Researcher: Which surface of the target does this nanobody cover?

Modeller: It covers strands, loops and the C-terminal tail of a gammaproteobacterial OmpA cell envelope biogenesis protein. Every structure and change in binding here comes from computation, not measurement.

Researcher: The target sequence is: MKFQKTLLAVAMVGTLTGCTMTQNQKTAVGAGVGAVVGGVLGHQVNDKNGRYVGAVLGALAGAAIGRYMTQQQQELEKVLASSGINVTRVDDATIKLNLPESITFAVDKSNLNPAVYPSLNQIAAVLNKYPKTAVHVLGFTDSTGSDEYNMGLSQRRAQAAASYLASQGVVQGRLAVRGYGEGYPIADNGTASGRAQNRRAEIYIRAIEKGNEQAAYNPIY

The starting nanobody, numbered sequentially, is: QVQLVETGGGLVQAGGSLRLSCATSGFSSSDYPMGWYRQAPGKERELVASIFTSGGTHYADSVKGRFTISRDNAKNTISLEMNSLKPDDTAVYYCNIRGPIIIRNSNWGQGTQVTVSS

Folding the sequences together gives this model.
């Protein structure tokens, strides 16, 4: 497939940024995101990253956010209906996708489960149709294993999902990747069912608002 | 509008007990994991206890066995029973949704001061 010209444009975006990370970029990108940090080097020019991406891919007038995100949510719900990936509207500017470990990753690994590729392809297609968003890819574990092991695993899993989306044309400047390890359980780690719910990836899609572009990249957790 | 109002703090001697209460409104607290947090002067706010939608609980190692979190869905309240209090437990205590900062940060209450004298 020939997306080299599109990827070249993304690479040109990456080359327009400085080399230092700001506090906002560290928070938005997360710890240990070297490859994604390279892809989001637009964030290195401090609070300009959201404005730079907005200038290339566009940003939304505040009044347009609700409709833009509702249309995107409806398309995501349609294409993901049988996937096991839950779509939730968090607020007017934010959509959440919940990706359980069992359908997303190979058992106990950071490699993607090939069965998730059709769903990630559909997610990428919708993201490419609605390019005026930041895309946060977050990894989580249950409480089994050490904190350090789980931080590393969750980061690698988030990176694998983000790298796949980028390979499907999602502009790297939109992607923010972070592992959270076991620090944010959504269910009881004392039960097998609760641990299964905690083992997940989350994708947060946030509208880039004109004049406030940085806010779309602020940390989710 | 989400609101969280913490009460029940005070001055207590080491070894004493307090019961904190968190009144929630503007959302269904039964739909989210909830937590009690504390912030000592000059320190980061830290999670000390969680209660999940299933009723399961989790505690920071520093308070495990001494603190008990509970939820009353009919009253829309989250409570923290604190026993065997230590001077190191001195902090402002807050409740919140255990979840995304975009929800949690805009909804912090004023907290309730707990002071444990030796």
């Amino acid at each position: 497939m020939k997306f080299q010209k599109t990827l070249l444009a993304v690479a040109m975006v990456g080359t327009l940024t400085g080399c230092t990370m700001t506090q906002n970029q560290k928070t938005a990108v997360g710890a240990g995101v070297g490859a994604v940090v390279g892809g989001v080097l637009g964030h290195q020019v401090n609070d300009k990253n959201g404005r730079y991406v907005g200038a290339v891919l566009g940003a939304l007038a505040g009044a347009a956010i609700g409709r833009y995100m509702t249309q995107q949510q409806q398309e995501l719900e349609k294409v993901l209906a049988s996937s096991g990936i839950n779509v939730t509207r968090v607020d007017d500017a934010t959509i959440k996708l919940n990706l359980p470990e069992s359908i997303t990753f190979a058992v106990d690994k950071s490699n993607l489960n090939p069965a998730v590729y059709p769903s990630l392809n559909q997610i990428a297609a919708v993201l490419n149709k609605y390019p005026k968003t930041a895309v946060h890819v977050l990894g989580f574990t249950d409480s089994t294993g050490s904190d350090e092991y789980n931080m590393g695993l969750s980061q690698r899993r988030a990176q694998a999902a983000a790298s796949y989306l980028a390979s499907q044309g999602v502009v790297q400047g939109r992607l923010a990747v972070r592992g959270y390890g076991e620090g944010y359980p959504i269910a009881d780690n004392g039960t097998a069912s609760g641990r299964a719910q905690n083992r997940r990836a989350e994708i947060y899609i946030r509208a880039i608002e004109k004049g406030n572009e940085q806010a779309a990249y602020n940390p989710i957790y | 509008q989400v609101q969280l109002v913490e009460t029940g703090g005070g001055l207590v001697q080491a070894g004493g007990s307090l019961r904190l209460s968190c009144a929630t409104s503007g959302f269904s607290s039964s739909d989210y994991p909830m937590g009690w947090y504390r912030q000592a002067p000059g320190k980061e706010r830290e999670l000390v206890a969680s209660i999940f939608t299933s009723g399961g609980t989790h505690y920071a190692d520093s308070v495990k066995g001494r603190f008990t979190i509970s939820r009353d869905n009919a009253k829309n309240t989250i409570s923290l029973e604190m026993n065997s209090l230590k001077p190191d437990d001195t902090a402002v205590y807050y409740c919140n949704i255990r979840g995304p900062i975009i929800i949690r940060n805009s909804n912090w209450g004023q907290g309730t001061q707990v002071t444990v004298s030796s």

What does p.Ile103Leu do in the binder's CDR3?

Modeller: Ile103 has no assignable contacts, because the starting design cannot be placed reliably. Predicted affinity is essentially unchanged, and placement stays uncertain with this similar side chain.

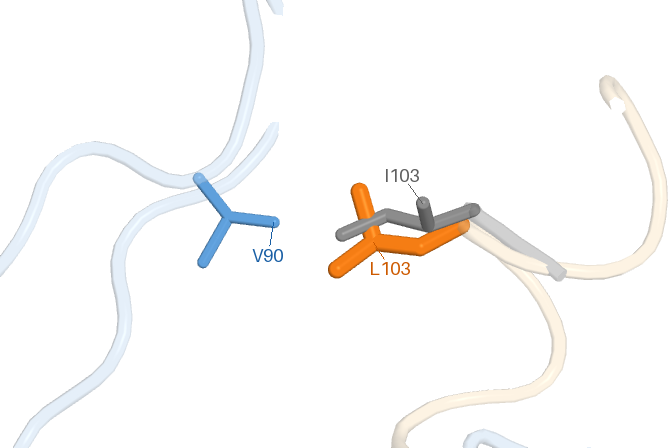
Binder p.Ile103Leu with target Val90; the old side chain is gray, the new orange and target residues blue. Dashes in these pictures mark polar contacts in a single prediction; some don't hold up in repeat predictions, and the text doesn't count them.

Researcher: And p.Ile101Lys, in the same loop?

Modeller: Ile101 also lacks known partners. Predicted affinity increases, making this the running best. Lys101 lies against target Tyr221 and forms a backbone-to-backbone hydrogen bond with Ile220. Its hydrocarbon stem probably suits the ring while its charged tip tolerates water.

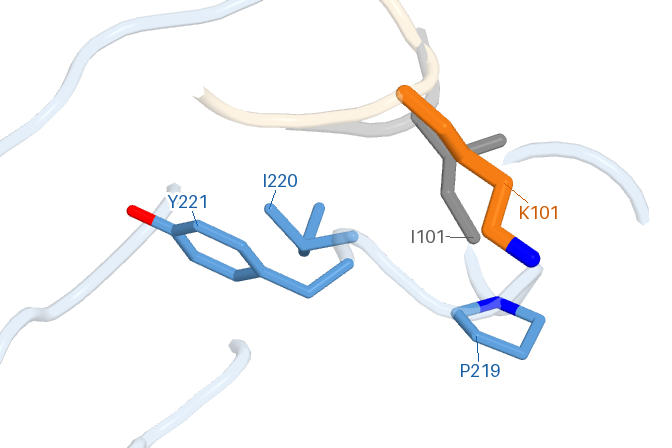
Binder p.Ile101Lys with target Pro219, Ile220 and Tyr221.

Researcher: What about adding p.Thr53Ile in CDR2, with p.Gly99Phe and p.Ser106Lys in CDR3?

Modeller: Gly99 grazes target Tyr221; Thr53 and Ser106 have no consistent partners. Predicted binding is stronger, and all three carry forward. The pose shifts: Ile53 meets target Ile186 through packing and a backbone hydrogen bond, Phe99 rests on Tyr184 and Tyr221, and Lys106 forms a salt bridge with Asp91. Binder Ser54 also hydrogen-bonds to target Asp188's backbone. Nonpolar burial and charge pairing plausibly help, but no single substitution can be credited.

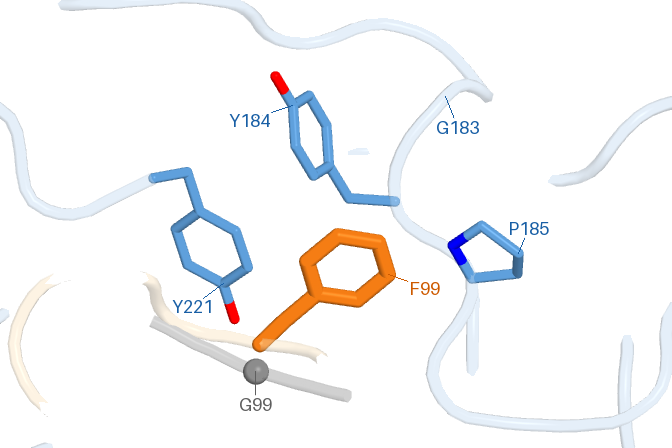
Binder p.Gly99Phe with target Tyr184, Pro185 and Tyr221.

Researcher: How do p.Phe52Ile, p.Pro100Lys and p.Ile102Phe fare?

Modeller: Phe52, in CDR2, covers the target loop from Pro185 to Asp188. Pro100 touches target Tyr204, Ile220 and Tyr221; Ile102 touches Arg206 and Ile220, bonding to the latter's backbone. Predicted affinity decreases sharply, leaving no reliable pose. Disturbing both binding loops may be too much.

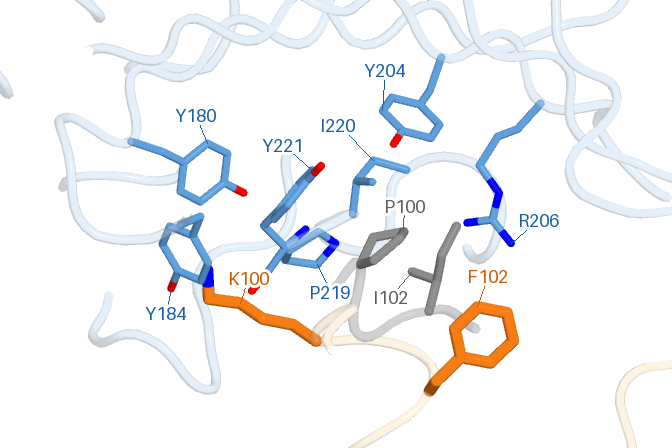
Binder p.Pro100Lys and p.Ile102Phe, overlaid on the earlier pose, with target Tyr204, Arg206, Ile220 and Tyr221.

Researcher: And p.Phe99Gly, p.Lys101Pro and p.Asn105Asp, all in CDR3?

Modeller: Phe99 contacts target Tyr184 and Tyr221, Lys101 runs along the tail from Pro219 to Tyr221, and Asn105 has no regular partner. The predicted effect is strongly negative, with placement uncertain. Glycine removes a ring and proline a backbone hydrogen-bond donor; either could matter.

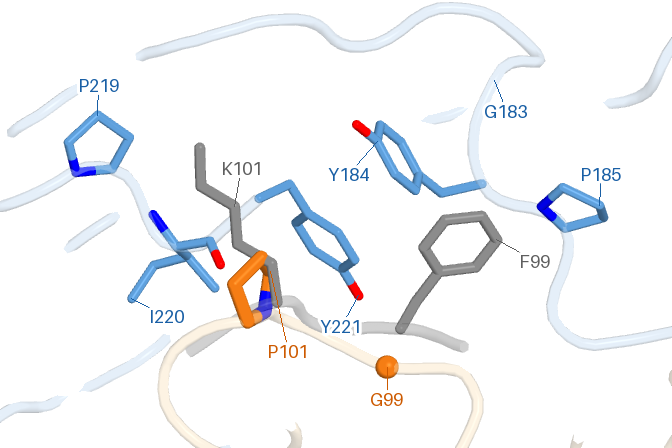
Binder p.Lys101Pro and p.Phe99Gly with target Tyr184, Ile220 and Tyr221.

Researcher: What of p.Ile53Leu, p.Pro100Asp and p.Lys101Arg?

Modeller: Ile53 holds target Ile186, while Pro100 and Lys101 line the tail. Predicted binding is much weaker, and no dependable pose emerges. Aspartate in proline's largely nonpolar surroundings is one suspect.

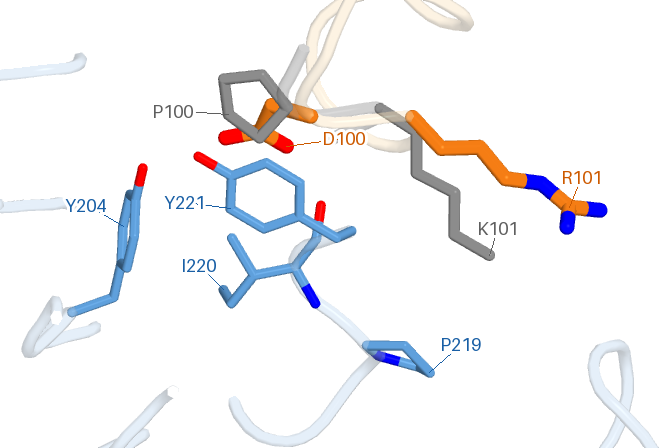
Binder p.Pro100Asp and p.Lys101Arg, overlaid on the earlier pose, with target Tyr204, Ile220 and Tyr221.

Researcher: How about p.Phe52Tyr, p.Phe99Tyr and p.Pro100Ala?

Modeller: The phenylalanines meet the target's Tyr184–Asp188 loop and Tyr221; Pro100 meets Tyr204 and the tail. This design is expected to reduce affinity greatly. Its contacts are unresolved, but the hydroxyls may be costly to bury, or alanine may loosen CDR3.

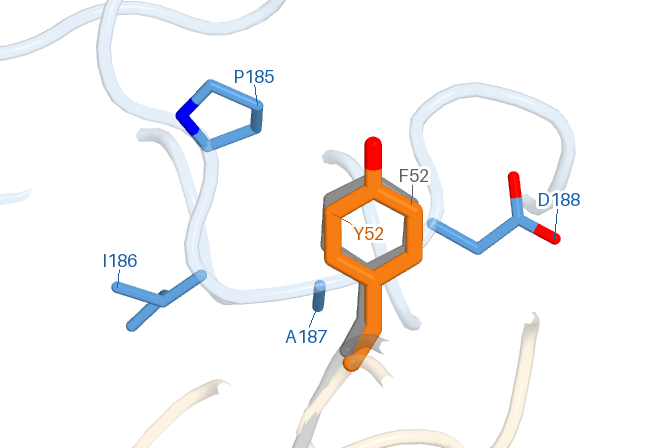
Binder p.Phe52Tyr with target Pro185 through Asp188.

Researcher: What does p.Ser29Phe do in CDR1?

Modeller: Ser29 makes no lasting target contact. The predicted effect is positive, so Phe29 joins the running best. It has no lasting contact either, leaving the gain unexplained.

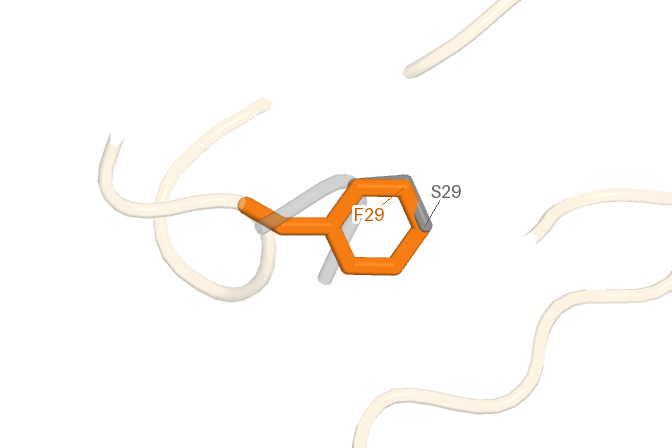
Binder p.Ser29Phe, with no target residue close enough to draw.

Researcher: And p.Ile102Lys?

Modeller: Ile102 sits against target Arg206 and Ile220. The substitution is predicted to destabilize the complex severely, and the pose becomes uncertain. A positive charge beside Arg206 is probably repelled.

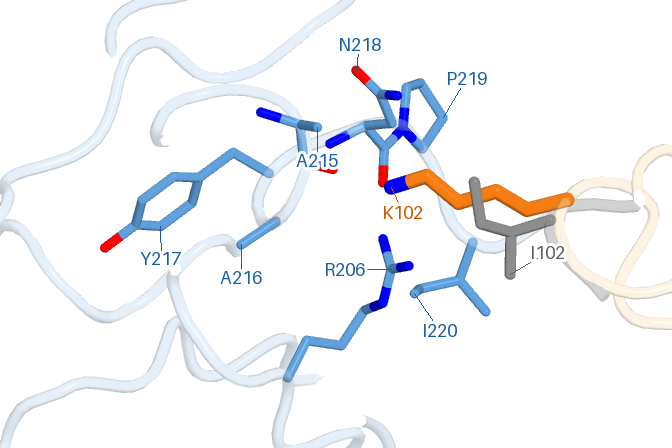
Binder p.Ile102Lys, overlaid on the earlier pose, with target Arg206 and Ile220.

Researcher: What about p.Phe52Ile, p.Phe99Leu and p.Ile103Arg?

Modeller: Phe52 covers target Pro185 through Asp188, Phe99 meets Tyr184 and Tyr221, and Ile103 touches Val90. Predicted affinity decreases steeply, without a trustworthy pose. Losing both rings or putting charge against valine could be responsible.

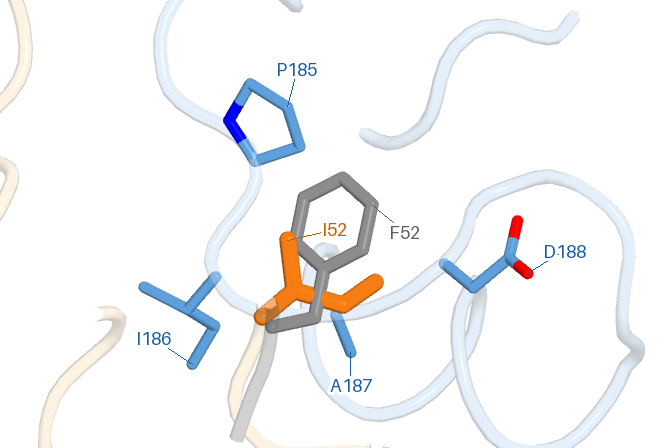
Binder p.Phe52Ile, overlaid on the earlier pose, with target Pro185 through Asp188.

Researcher: How does p.Ile102Arg fare?

Modeller: Ile102's partners are still target Arg206 and Ile220. Predicted binding is far weaker, and placement is unreliable. As with lysine, a long cation seems a poor replacement for a compact hydrophobe here.

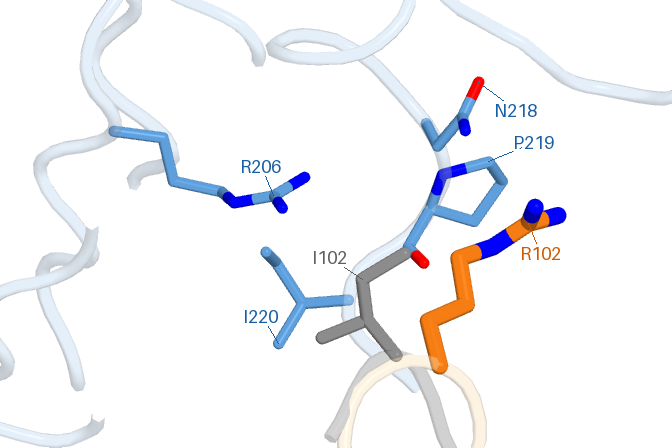
Binder p.Ile102Arg, overlaid on the earlier pose, with target Arg206 and Ile220.

Researcher: And p.Phe27Gly in CDR1?

Modeller: Phe27 only brushes target Val90. The substitution is expected to enhance affinity and is kept. Gly27 has no stable partner, but binder Ile53 now reaches target Gln197, and Lys101 trades its hydrogen bond with Ile220's backbone for one with Tyr221's. Removing the ring may let the loops settle differently.

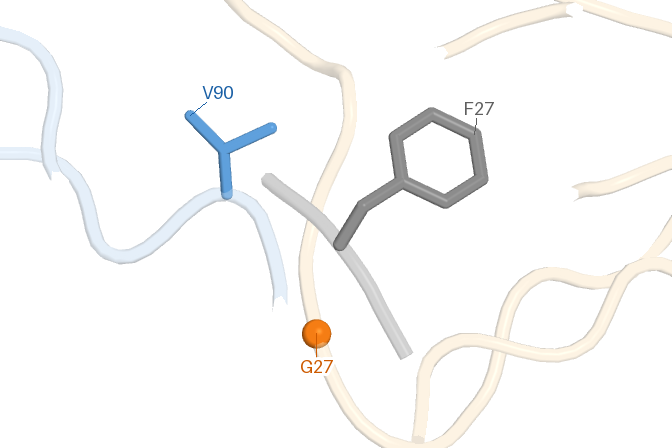
Binder p.Phe27Gly with target Val90.

Researcher: What does p.Gly56Leu do in CDR2?

Modeller: Gly56 has no persistent target contact. Predicted affinity decreases greatly, although Leu56 reaches target Asp188. Leucine may shield that carboxylate from water, or the turn may need glycine's flexibility.

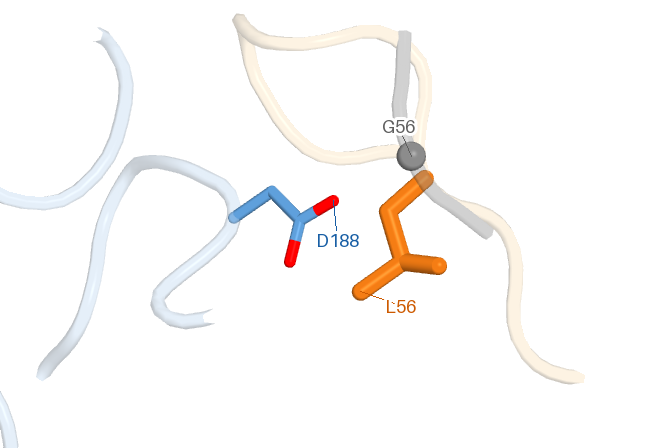
Binder p.Gly56Leu with target Asp188.

Researcher: And p.Phe99Leu alone?

Modeller: Phe99 now nestles among target Tyr184, Pro185 and Tyr221. The predicted effect is strongly negative. Leu99 keeps no steady contact, binder Phe52 loses target Pro185, and Lys106 loses its salt bridge. Lys101's hydrogen bond returns to target Ile220, and Ser54 gains one to Gln197. The ring probably ties the target's loop and tail together in a way leucine cannot.

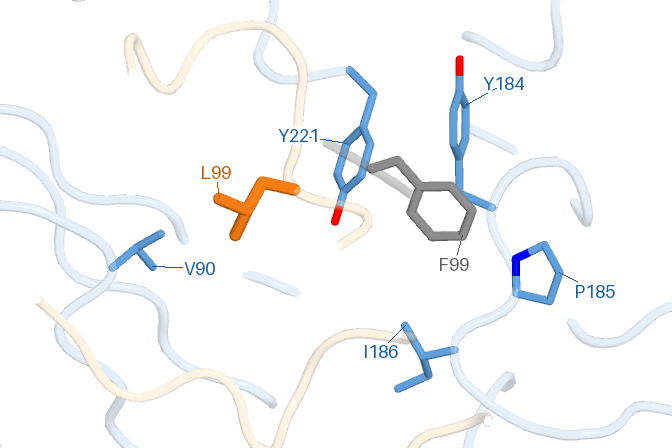
Binder p.Phe99Leu with target Tyr184, Pro185 and Tyr221.

Researcher: What about p.Phe52Arg?

Modeller: Phe52 spans target Pro185 through Asp188. Predicted binding is much weaker, with no credible pose. Despite the nearby aspartate, this mostly nonpolar patch appears to prefer a ring to a charge.

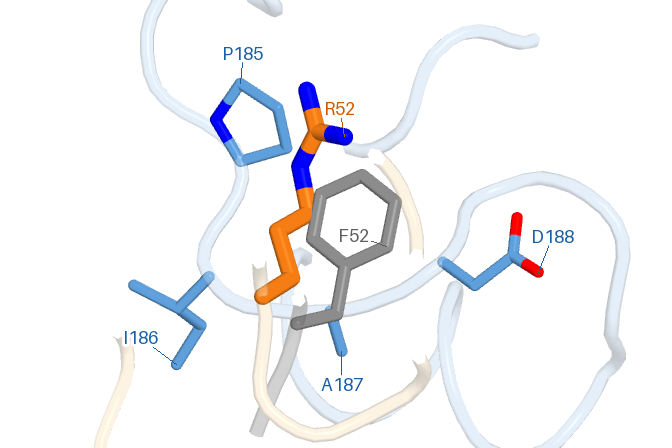
Binder p.Phe52Arg with target Pro185 through Asp188.

Researcher: And p.Ile53Phe?

Modeller: Ile53 touches target Ile186 and Gln197 and bonds to Ile186's backbone. Predicted affinity decreases. Phe53 holds neither partner, while binder Lys101 gains target Pro219 and moves its hydrogen bond from Tyr221 to Ile220. The ring may be too bulky for the backbones to pair.

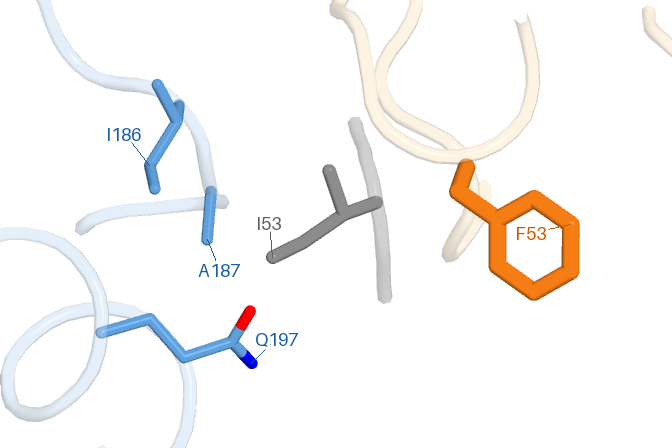
Binder p.Ile53Phe with target Ile186, Ala187 and Gln197.

Researcher: How do p.Phe52Trp, p.Phe99Leu and p.Ile103Tyr fare?

Modeller: Phe52 covers the target loop, Phe99 bridges loop and tail, and Ile103 touches Val90. The combination is predicted to destabilize the complex markedly. Trp52 keeps the loop contacts, Tyr103 adds hydrogen bonds to target Asp91 and Thr94, and binder Ser28 pairs backbones with target Arg89. But Leu99 disengages and Lys106 loses its salt bridge. Both also happen with p.Phe99Leu alone, making it the likely cause.

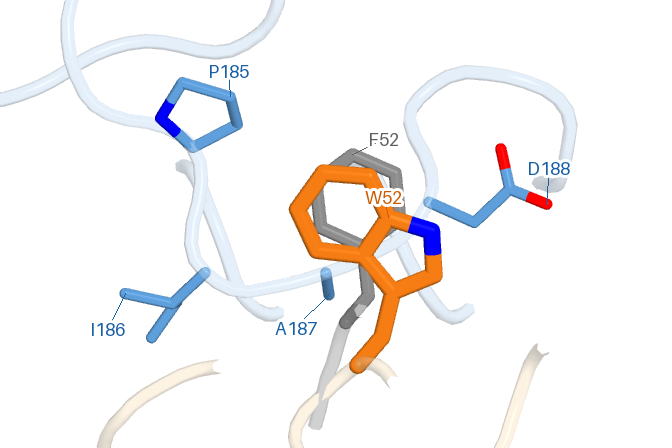
Binder p.Phe52Trp with target Pro185 through Asp188.

Researcher: And p.Phe52Met, p.Lys101Arg and p.Lys106Glu?

Modeller: Phe52 lies on target Pro185 through Asp188, Lys101 holds Tyr221, and Lys106 pairs with Asp91. Predicted binding is far weaker. Met52 reaches only target Ile186 and Ala187, while Arg101 stays on the tail. Glu106 pairs with target Arg206 but sits near the negative Asp91, and binder Ile102 loses Arg206. Reduced coverage and repulsion may both contribute.

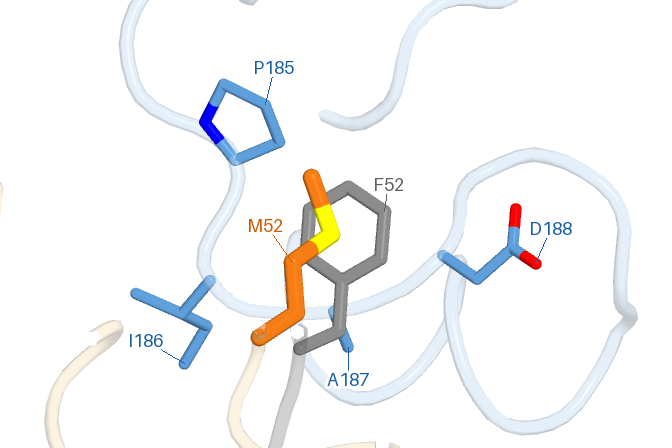
Binder p.Phe52Met with target Pro185 through Asp188.

Researcher: Which design is best overall?

Modeller: The one carrying p.Phe27Gly, p.Ser29Phe, p.Thr53Ile, p.Gly99Phe, p.Ile101Lys and p.Ser106Lys. Its interface is confidently modelled, and predicted binding is far stronger than at the start.

Its sequence is: QVQLVETGGGLVQAGGSLRLSCATSGGSFSDYPMGWYRQAPGKERELVASIFISGGTHYADSVKGRFTISRDNAKNTISLEMNSLKPDDTAVYYCNIRFPKIIRNKNWGQGTQVTVSS

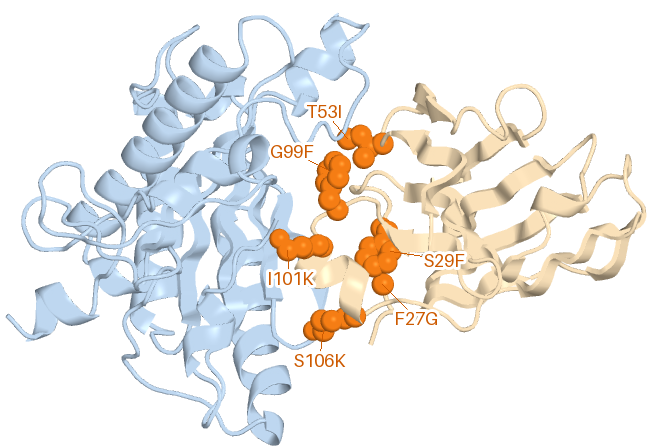
The final complex, with the target pale blue, the binder pale orange and side chains differing from the start as orange spheres.

Researcher: What does this target want from a binder?

Modeller: The predictions favor aromatic rings at binder positions 52 and 99, covering the target's Tyr184–Asp188 loop and linking it to Tyr221, with Ile53 against target Ile186. Along the tail they favor binder Pro100, Lys101 and a hydrophobic Ile102. Binder Ile103 covers target Val90, and a positive Lys106 complements Asp91, although the evidence for positions 100 and 106 comes only from combined substitutions. In CDR1, Gly27 and Phe29 seem to help indirectly.

They disfavor positive charge at binder positions 52 and 102, leucine at 56 and 99, and phenylalanine at 53. Extra contacts alone do not guarantee stronger predicted binding.